Fitting a minibinder to the lipoprotein MlaA

How does a small helical protein hold on to a surface that is greasy in one place and charged in the next? This site on MlaA, a putative phospholipid-binding lipoprotein from Betaproteobacteria, mixes exposed hydrocarbon with lysines, arginines and aspartates. A binder has to cover the first without stranding the others away from water.

Target sequence: MMLHWRLLCTVVAFLLLQGCASLRGPDPSDPLEPVNRKVTAFNDLADDLVLRPVAVIYGEVLPTFVRKGISNFFSNQSDVMSFFNSLAQLKLEAASRNAMRVAINTTVGLGGVIDWATELRIDKHKEDFGQTMAFWGVSSGPYVVLPFFGPSTVRDSVGLWVDTKTDVNQQVSDIGARNTLTVLRLTDKRERYLSLSDAVKQASLDPYTFTRDAYLQKRLNDIYDGNPPMLDDFDDPEQPAPMLAPNRPSASPAVPAKSAAPEAKP

Starting binder, three helices in 79 residues: KEEEEFESEYNQELLKVLLEMIKEYNKNGGKLSKKEFQKVFEKAKKDFYSRLRRRRGDFGRSYTKGDLDDDLDDFLAFF

Computed backbone of the complex, before any changes:
Amino acid sequence: MMLHWRLLCTVVAFLLLQGCASLRGPDPSDPLEPVNRKVTAFNDLADDLVLRPVAVIYGEVLPTFVRKGISNFFSNQSDVMSFFNSLAQLKLEAASRNAMRVAINTTVGLGGVIDWATELRIDKHKEDFGQTMAFWGVSSGPYVVLPFFGPSTVRDSVGLWVDTKTDVNQQVSDIGARNTLTVLRLTDKRERYLSLSDAVKQASLDPYTFTRDAYLQKRLNDIYDGNPPMLDDFDDPEQPAPMLAPNRPSASPAVPAKSAAPEAKP
Amino acid sequence: KEEEEFESEYNQELLKVLLEMIKEYNKNGGKLSKKEFQKVFEKAKKDFYSRLRRRRGDFGRSYTKGDLDDDLDDFLAFF
């Protein structure tokens, strides 16, 4: 009996060694790929068992106009966060548009249920804290898939945590109401893409790699407001352009990475 | 595939664009360089707005560019 635990420890150690080798992944640009694939599988399982069935029921029970009202309500709350993040990125025109959207939709739009601002051609400018950190020079880090939240990066994961802590729904004092709003928001989001996600997943040879590349490119577009720099296979797409950001205020002089200009340029 | 149509013309065009991106991705064995994927992504984005404009004639009344960003965020979370 005592010899069996030594065998168990050896087997566990061997499995852990296999896990470490798997953590590197075969793609140097995605060093966490093996872990990310496992988290993706977990997220898919959680979706298949719980979220998808709940979303189907939500779509069958509630009429379309009710669901749209719910979607607009949560979109108006997202516009609040986009306003603060636009302001933190010194995008004053975008912040003004987001503020006008919130003001109009909260008052005339009955707390956000009716999206009048879009009918008035006041464009939404979505911003989050991950984009705010990118504006101030924080690089993305490796691609990471989060349990329940899906595709991210190290920077965007920190940004998501900050956005979650500051989210308008999380300021509601009653825990039952907070949890209900969270579940309702997630269910509404999932229902909107039931048919789309099934069709796209069935068409993809490897949904993981497509999702990763699409997320990273989408985030690059978000950070540069639709005008991302031309990528080279050797370039870091998240590298800020030092000395080429005329709309940025004078940043902290204690940014040592920018002092390491190439030696080829005196 | 189910005959269930998407509720709006927007979702139909979004589906078409995503499937075109996936076909291009599959053609290259499910692996593209970052530069190659950027070209595919930017073309898909341009095609999306072009098709929606042609089908409706007045695309911008009900949707903004920010709505597309929201839809892609939510879609990628569930894909």

Every complex here is a computed structure, and every effect on binding is judged from such models, not measured. Mutations are always in the binder, and each variant is compared with the baseline, the best design up to that point.

1. In p.Lys34Arg/p.Phe79Leu, the original lysine only grazes the target, while the terminal phenylalanine lies against target Val200, Lys201, Pro207, Phe210 and Thr211. Is this an improvement? Prediction: yes, and it becomes the baseline. Leu79 keeps all those neighbours but Pro207, along with a backbone hydrogen bond to Lys201, and Arg34 stays peripheral. Leucine may fit this hydrophobic patch more comfortably, though neither mutation is tested alone.

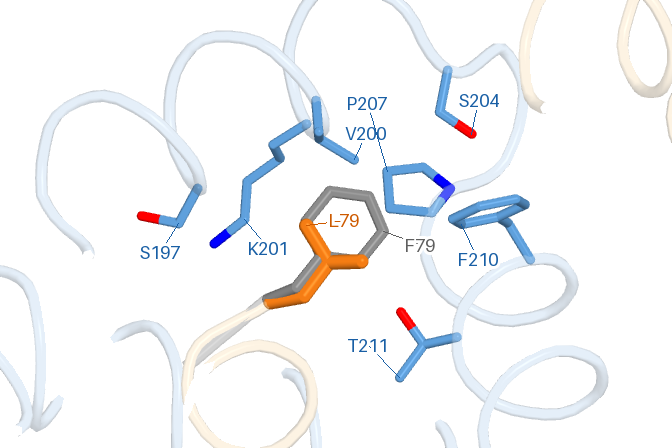
Position 79 in p.Phe79Leu, with the old side chain gray, the new one orange and target residues, including Val200, Lys201 and Phe210, blue. Dashes in these pictures mark polar contacts in a single prediction; a bond that most other predictions lack is treated as absent in the text.

2. Take p.Arg34Met/p.Asp73Leu. Arg34 skims the interface edge, and Asp73 forms salt bridges with target Lys126 and Lys218. Does the target get a stronger partner? Prediction: no, a weaker one. Met34 reaches target Asp213, Gln217 and Pro237, and Leu73 meets Tyr215. These contacts probably cannot repay the lost charge pairing.

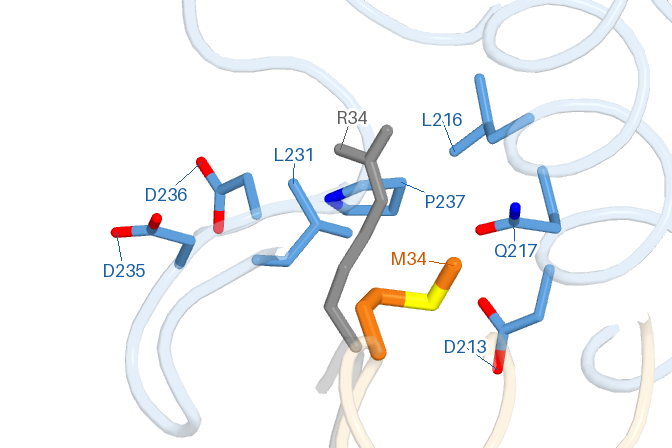
The p.Arg34Met mutation near target Asp213, Gln217 and Pro237.

3. How would you rate p.Phe37His/p.Leu76Ile? Phe37 covers target Phe210, Asp213, Ala214 and Gln217, while Leu76 touches Ala214 and Tyr215. Prediction: most likely harmful. Ile76 adds target Pro151 and Lys218. His37 hydrogen-bonds to the Asp213 backbone but leaves Phe210 and Ala214, so lost nonpolar cover is a plausible cause.

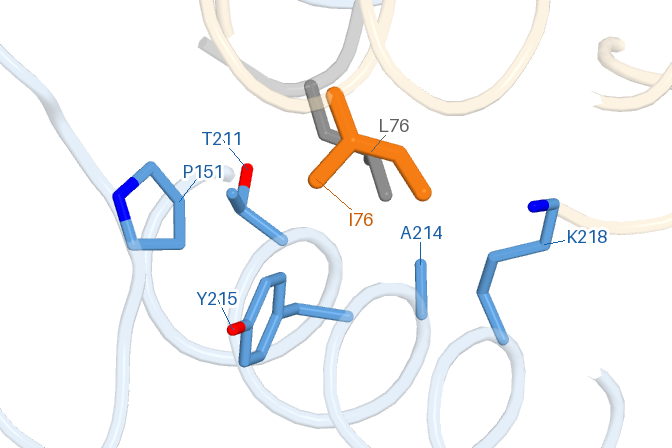
The p.Leu76Ile mutation among target Pro151, Ala214, Tyr215 and Lys218.

4. With p.Gln38Met/p.Glu42Ser we replace a glutamine hydrogen-bonded to the backbone of target Pro229 and Leu231, and a glutamate bonded to Gln217 and Asn221. Does this beat the baseline? Prediction: no, they are roughly equal. Met38 rests on target Asn221, Pro228 and Met230, Ser42 makes no lasting contact, and the binder settles differently. New packing may offset the missing bonds.

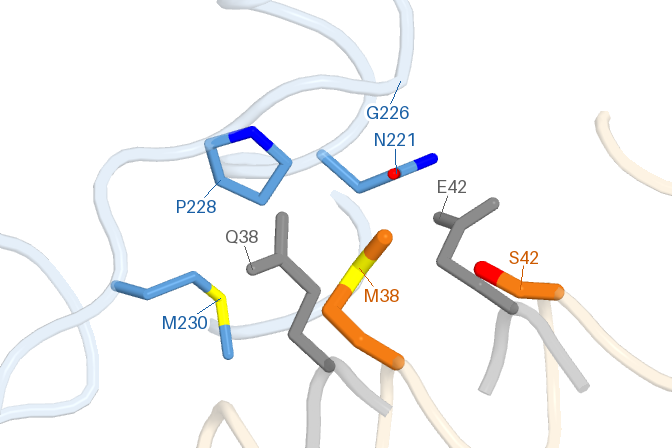
The p.Gln38Met/p.Glu42Ser mutations near target Asn221, Pro228 and Met230, with the old binder laid onto the new pose.

5. Asp69 bonds through its backbone to target Lys218 and sits near the like-charged Asp222. Does p.Asp69Glu make a stronger partner? Prediction: no, an equivalent one. Glu69 now touches Asp222, but both the backbone bond and the charge repulsion remain, which presumably explains the tie.

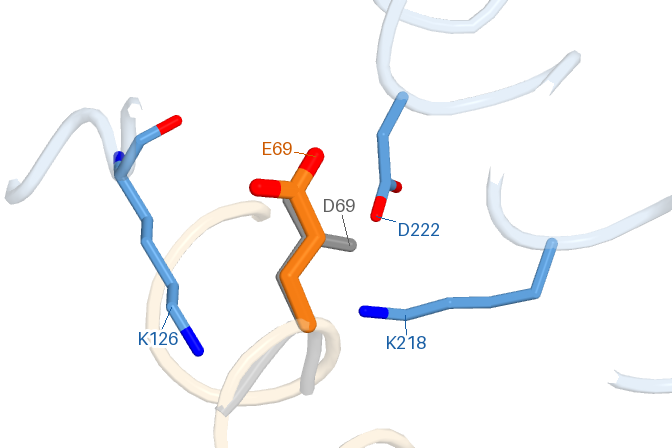
The p.Asp69Glu mutation beside target Lys218 and Asp222.

6. Consider p.Asn26Met/p.Leu79Val. Asn26 hydrogen-bonds to the backbone of target Ala203 and Leu205, and Leu79 occupies the patch around Val200 and Phe210. What is the effect on binding? Prediction: probably harmful. Met26 touches Leu205 without those bonds, Val79 retains only Thr211, and the binder moves. Either loss could loosen the fit.

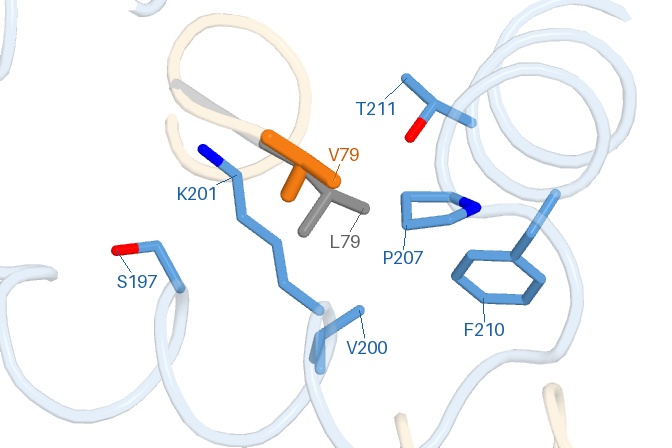
The p.Leu79Val mutation near target Val200, Phe210 and Thr211.

7. Asp71 leans on target Tyr193 and hydrogen-bonds to it. Is p.Asp71Met a step forward? Prediction: no, it is about level. Methionine keeps the contact without the bond, suggesting that the bond is dispensable or that nonpolar packing replaces it.

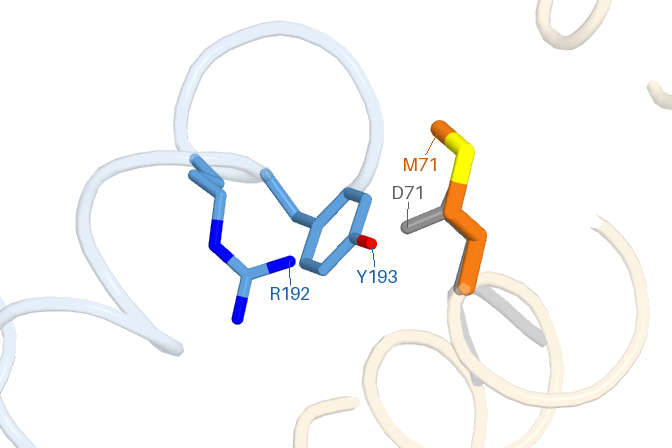
The p.Asp71Met mutation beside target Arg192 and Tyr193.

8. Ile22 nestles among target Val200, Ala203, Ser204 and Phe210. Would p.Ile22Val offer a stronger partner? Prediction: yes, and this is the new baseline. Val22 lets go of Val200, which binder Leu19 now reaches. Removing one carbon may let the first helix seat better, and here a single mutation earns the credit.

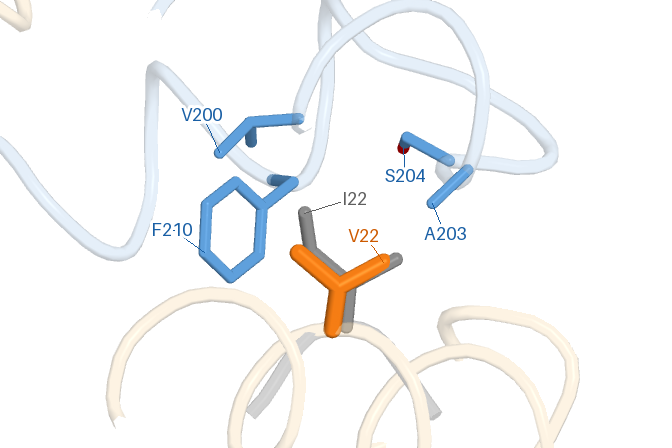
The p.Ile22Val mutation among target Val200, Ala203, Ser204 and Phe210.

9. What do you make of p.Asp71Ile/p.Phe75Val? Asp71 bonds to target Tyr193, and Phe75 spans Tyr193, Leu196, Ser197 and Val200. Prediction: most likely harmful. Both replacements touch only Tyr193. Since position 71 tolerates methionine, suspicion falls on losing the ring, although two β-branched residues might also strain the helix.

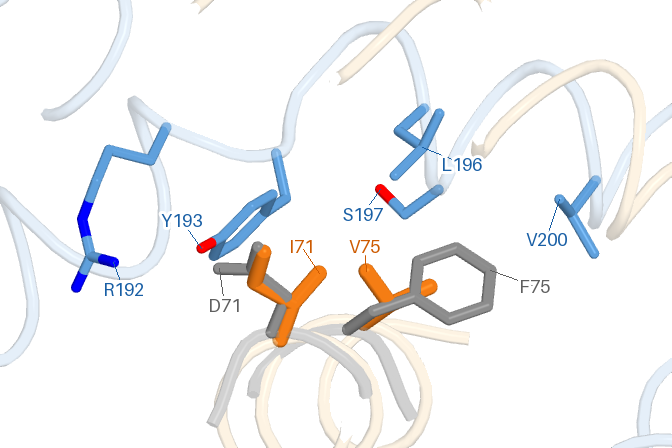
The p.Asp71Ile/p.Phe75Val mutations facing target Tyr193, Leu196 and Val200.

10. In p.Tyr25Thr/p.Arg34Ile, the tyrosine being replaced hydrogen-bonds to target Thr209 and Asp213 and lies on Phe210, while the arginine touches Leu216 and Pro237. An improvement? Prediction: no, a step backward. Thr25 keeps only Phe210, Ile34 meets target Gln217, Leu220, Pro228 and Met230, and binder Phe37 loses Phe210 and Asp213. Threonine seems too short to serve as this anchor, though Ile34 may share the blame.

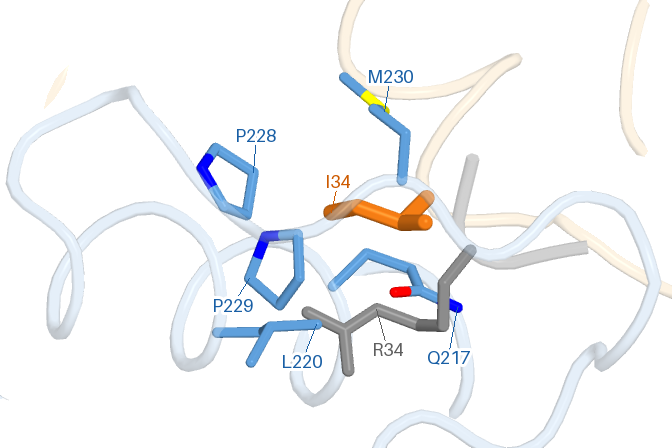
The p.Arg34Ile mutation near target Gln217, Leu220 and Met230, with the old binder laid onto the new pose.

11. Now try p.Leu15Glu/p.Lys65Arg. Leu15 touches target Leu196, and Lys65 brushes Asp225 and Gly226. Is the partner stronger? Prediction: no, much the same. Glu15 still meets Leu196, and Arg65 has no stable contact. Perhaps glutamate's methylenes do the packing while its charge stays in water.

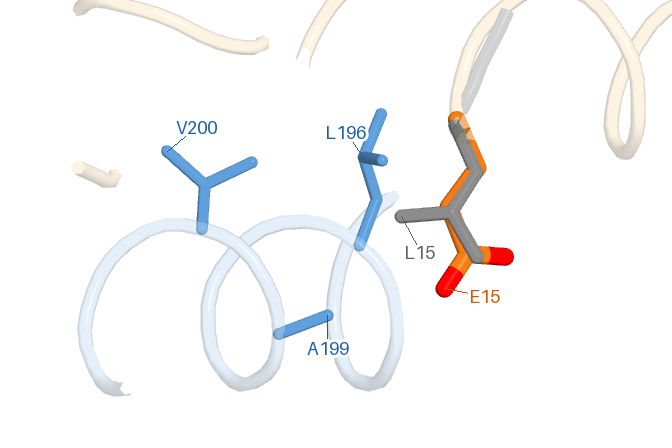
The p.Leu15Glu mutation near target Leu196, Ala199 and Val200.

12. How should we rate p.Glu3Pro/p.Asn11Met? Glu3 lies near the like-charged target Glu119, and Asn11 holds nothing consistently. Prediction: most likely beneficial, so it becomes the baseline. Pro3 makes no persistent contact, Met11 lies along target Arg192, and binder Leu15 gains Ala199. Relieved repulsion, added packing or both could be responsible.

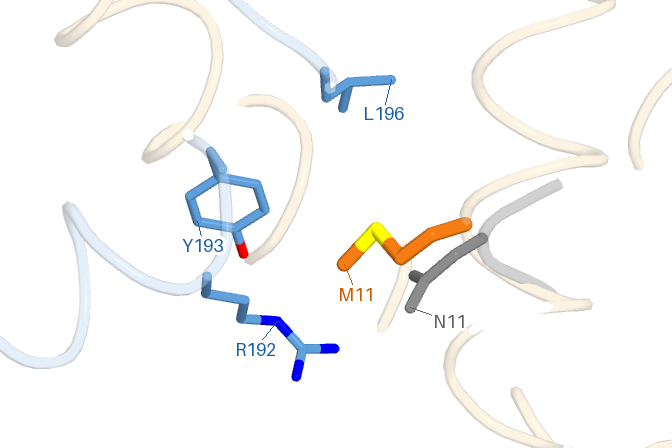
The p.Asn11Met mutation near target Arg192, Tyr193 and Leu196.

13. In p.Lys35Arg/p.Ala77Met, the original lysine rests on target Leu231 and Asp232, and the alanine is just within reach of Phe149 to Pro151. Does this improve matters? Prediction: no, it is roughly even. Arg35 bonds to the Leu231 backbone and touches Asp233, while Met77 meets Phe149. These loop and edge contacts apparently add little.

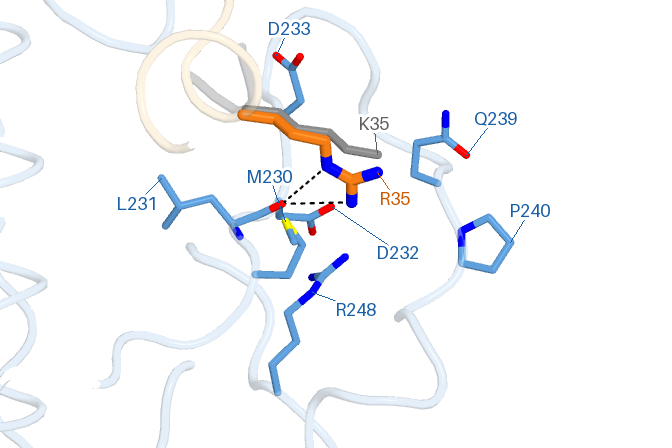
The p.Lys35Arg mutation beside target Leu231, Asp232 and Asp233.

14. Look at p.Lys45Asn/p.Asp74Pro. Lys45 hydrogen-bonds to target Asn221 and the Gly226 backbone, and Asp74 pairs with Lys189 and touches Tyr193. Does the target gain a stronger partner? Prediction: no, a weaker one. Asn45 falls out of contact and Pro74 keeps only Tyr193. Beyond the lost polar links, proline lacks an amide hydrogen and may distort the third helix.

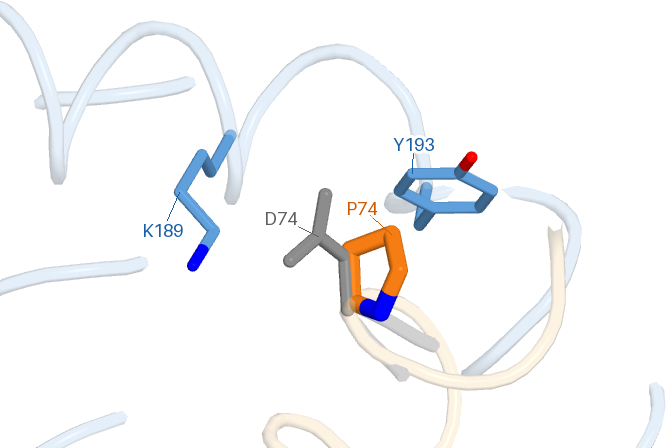
The p.Asp74Pro mutation facing target Lys189 and Tyr193.

15. Tyr25 engages target Thr209, Phe210 and Asp213. What does p.Tyr25His do for binding? Prediction: it is most likely neutral. His25 loses the bonds to Thr209 but still touches it and Phe210, and bonds to Asp213. Unlike threonine, a smaller polar ring appears to preserve what matters.

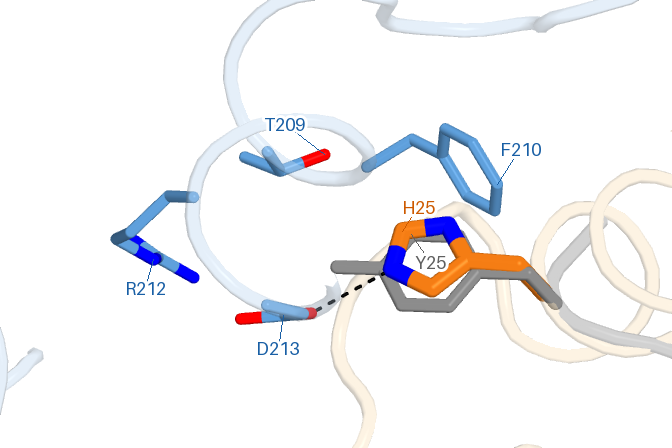
The p.Tyr25His mutation beside target Thr209, Phe210 and Asp213.

16. With p.Arg56Met/p.Arg61Glu we replace one arginine with no regular target contact and another that skims target Thr118. Is this better than the baseline? Prediction: no, roughly equal. Met56 stays clear of the target and Glu61 only grazes its Lys265, so both probably lie too far out to matter.

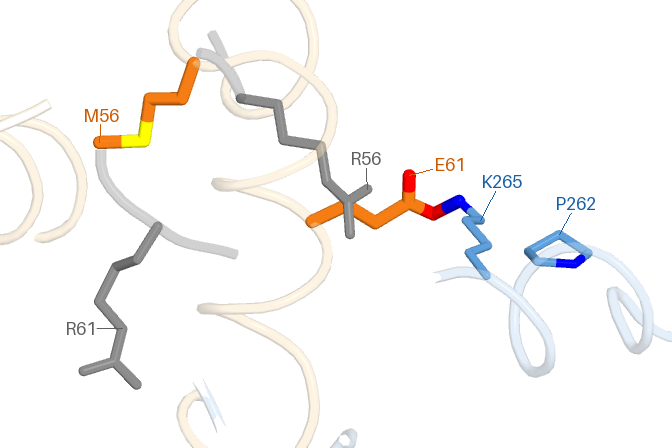
The p.Arg56Met/p.Arg61Glu mutations, with target Pro262 and Lys265 drawn and the old binder laid onto the new pose.

The best design overall is variant 12, carrying p.Glu3Pro/p.Asn11Met/p.Ile22Val/p.Lys34Arg/p.Phe79Leu. It is predicted to be a far better binder than the start, with a confidently modelled interface.

Final sequence: KEPEEFESEYMQELLKVLLEMVKEYNKNGGKLSRKEFQKVFEKAKKDFYSRLRRRRGDFGRSYTKGDLDDDLDDFLAFL

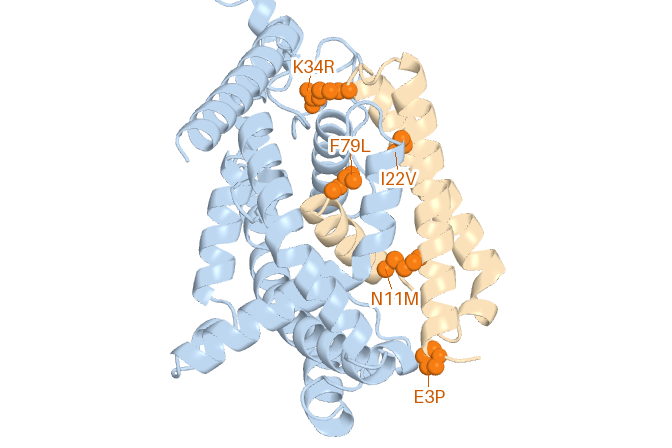
The final complex, with the target pale blue, the binder pale orange and side chains that differ from the start as orange spheres.

So what does this target want? The predictions favor well-fitted hydrophobic cover over its Leu196, Val200, Phe210 and Ala214: valine at binder position 22, phenylalanine at 37 and 75, and leucine at 79. Binder Leu18 and Phe78 also sit in the modelled interface but go untested. Position 25 suits a ring that can hydrogen-bond to target Asp213.

Around that core, the models favor keeping binder Asn26 and Lys45 for their bonds to the target backbone, and Asp73 and Asp74 opposite its lysines. Methionine at 11 and the removal of the acid at 3 look helpful together, while positions 15, 38, 42, 69 and 71 tolerate the changes tried. Much of this rests on paired mutations, but the predictions argue against shrinking the anchors to valine or threonine, trading salt bridges for hydrocarbon, and putting proline inside the third helix.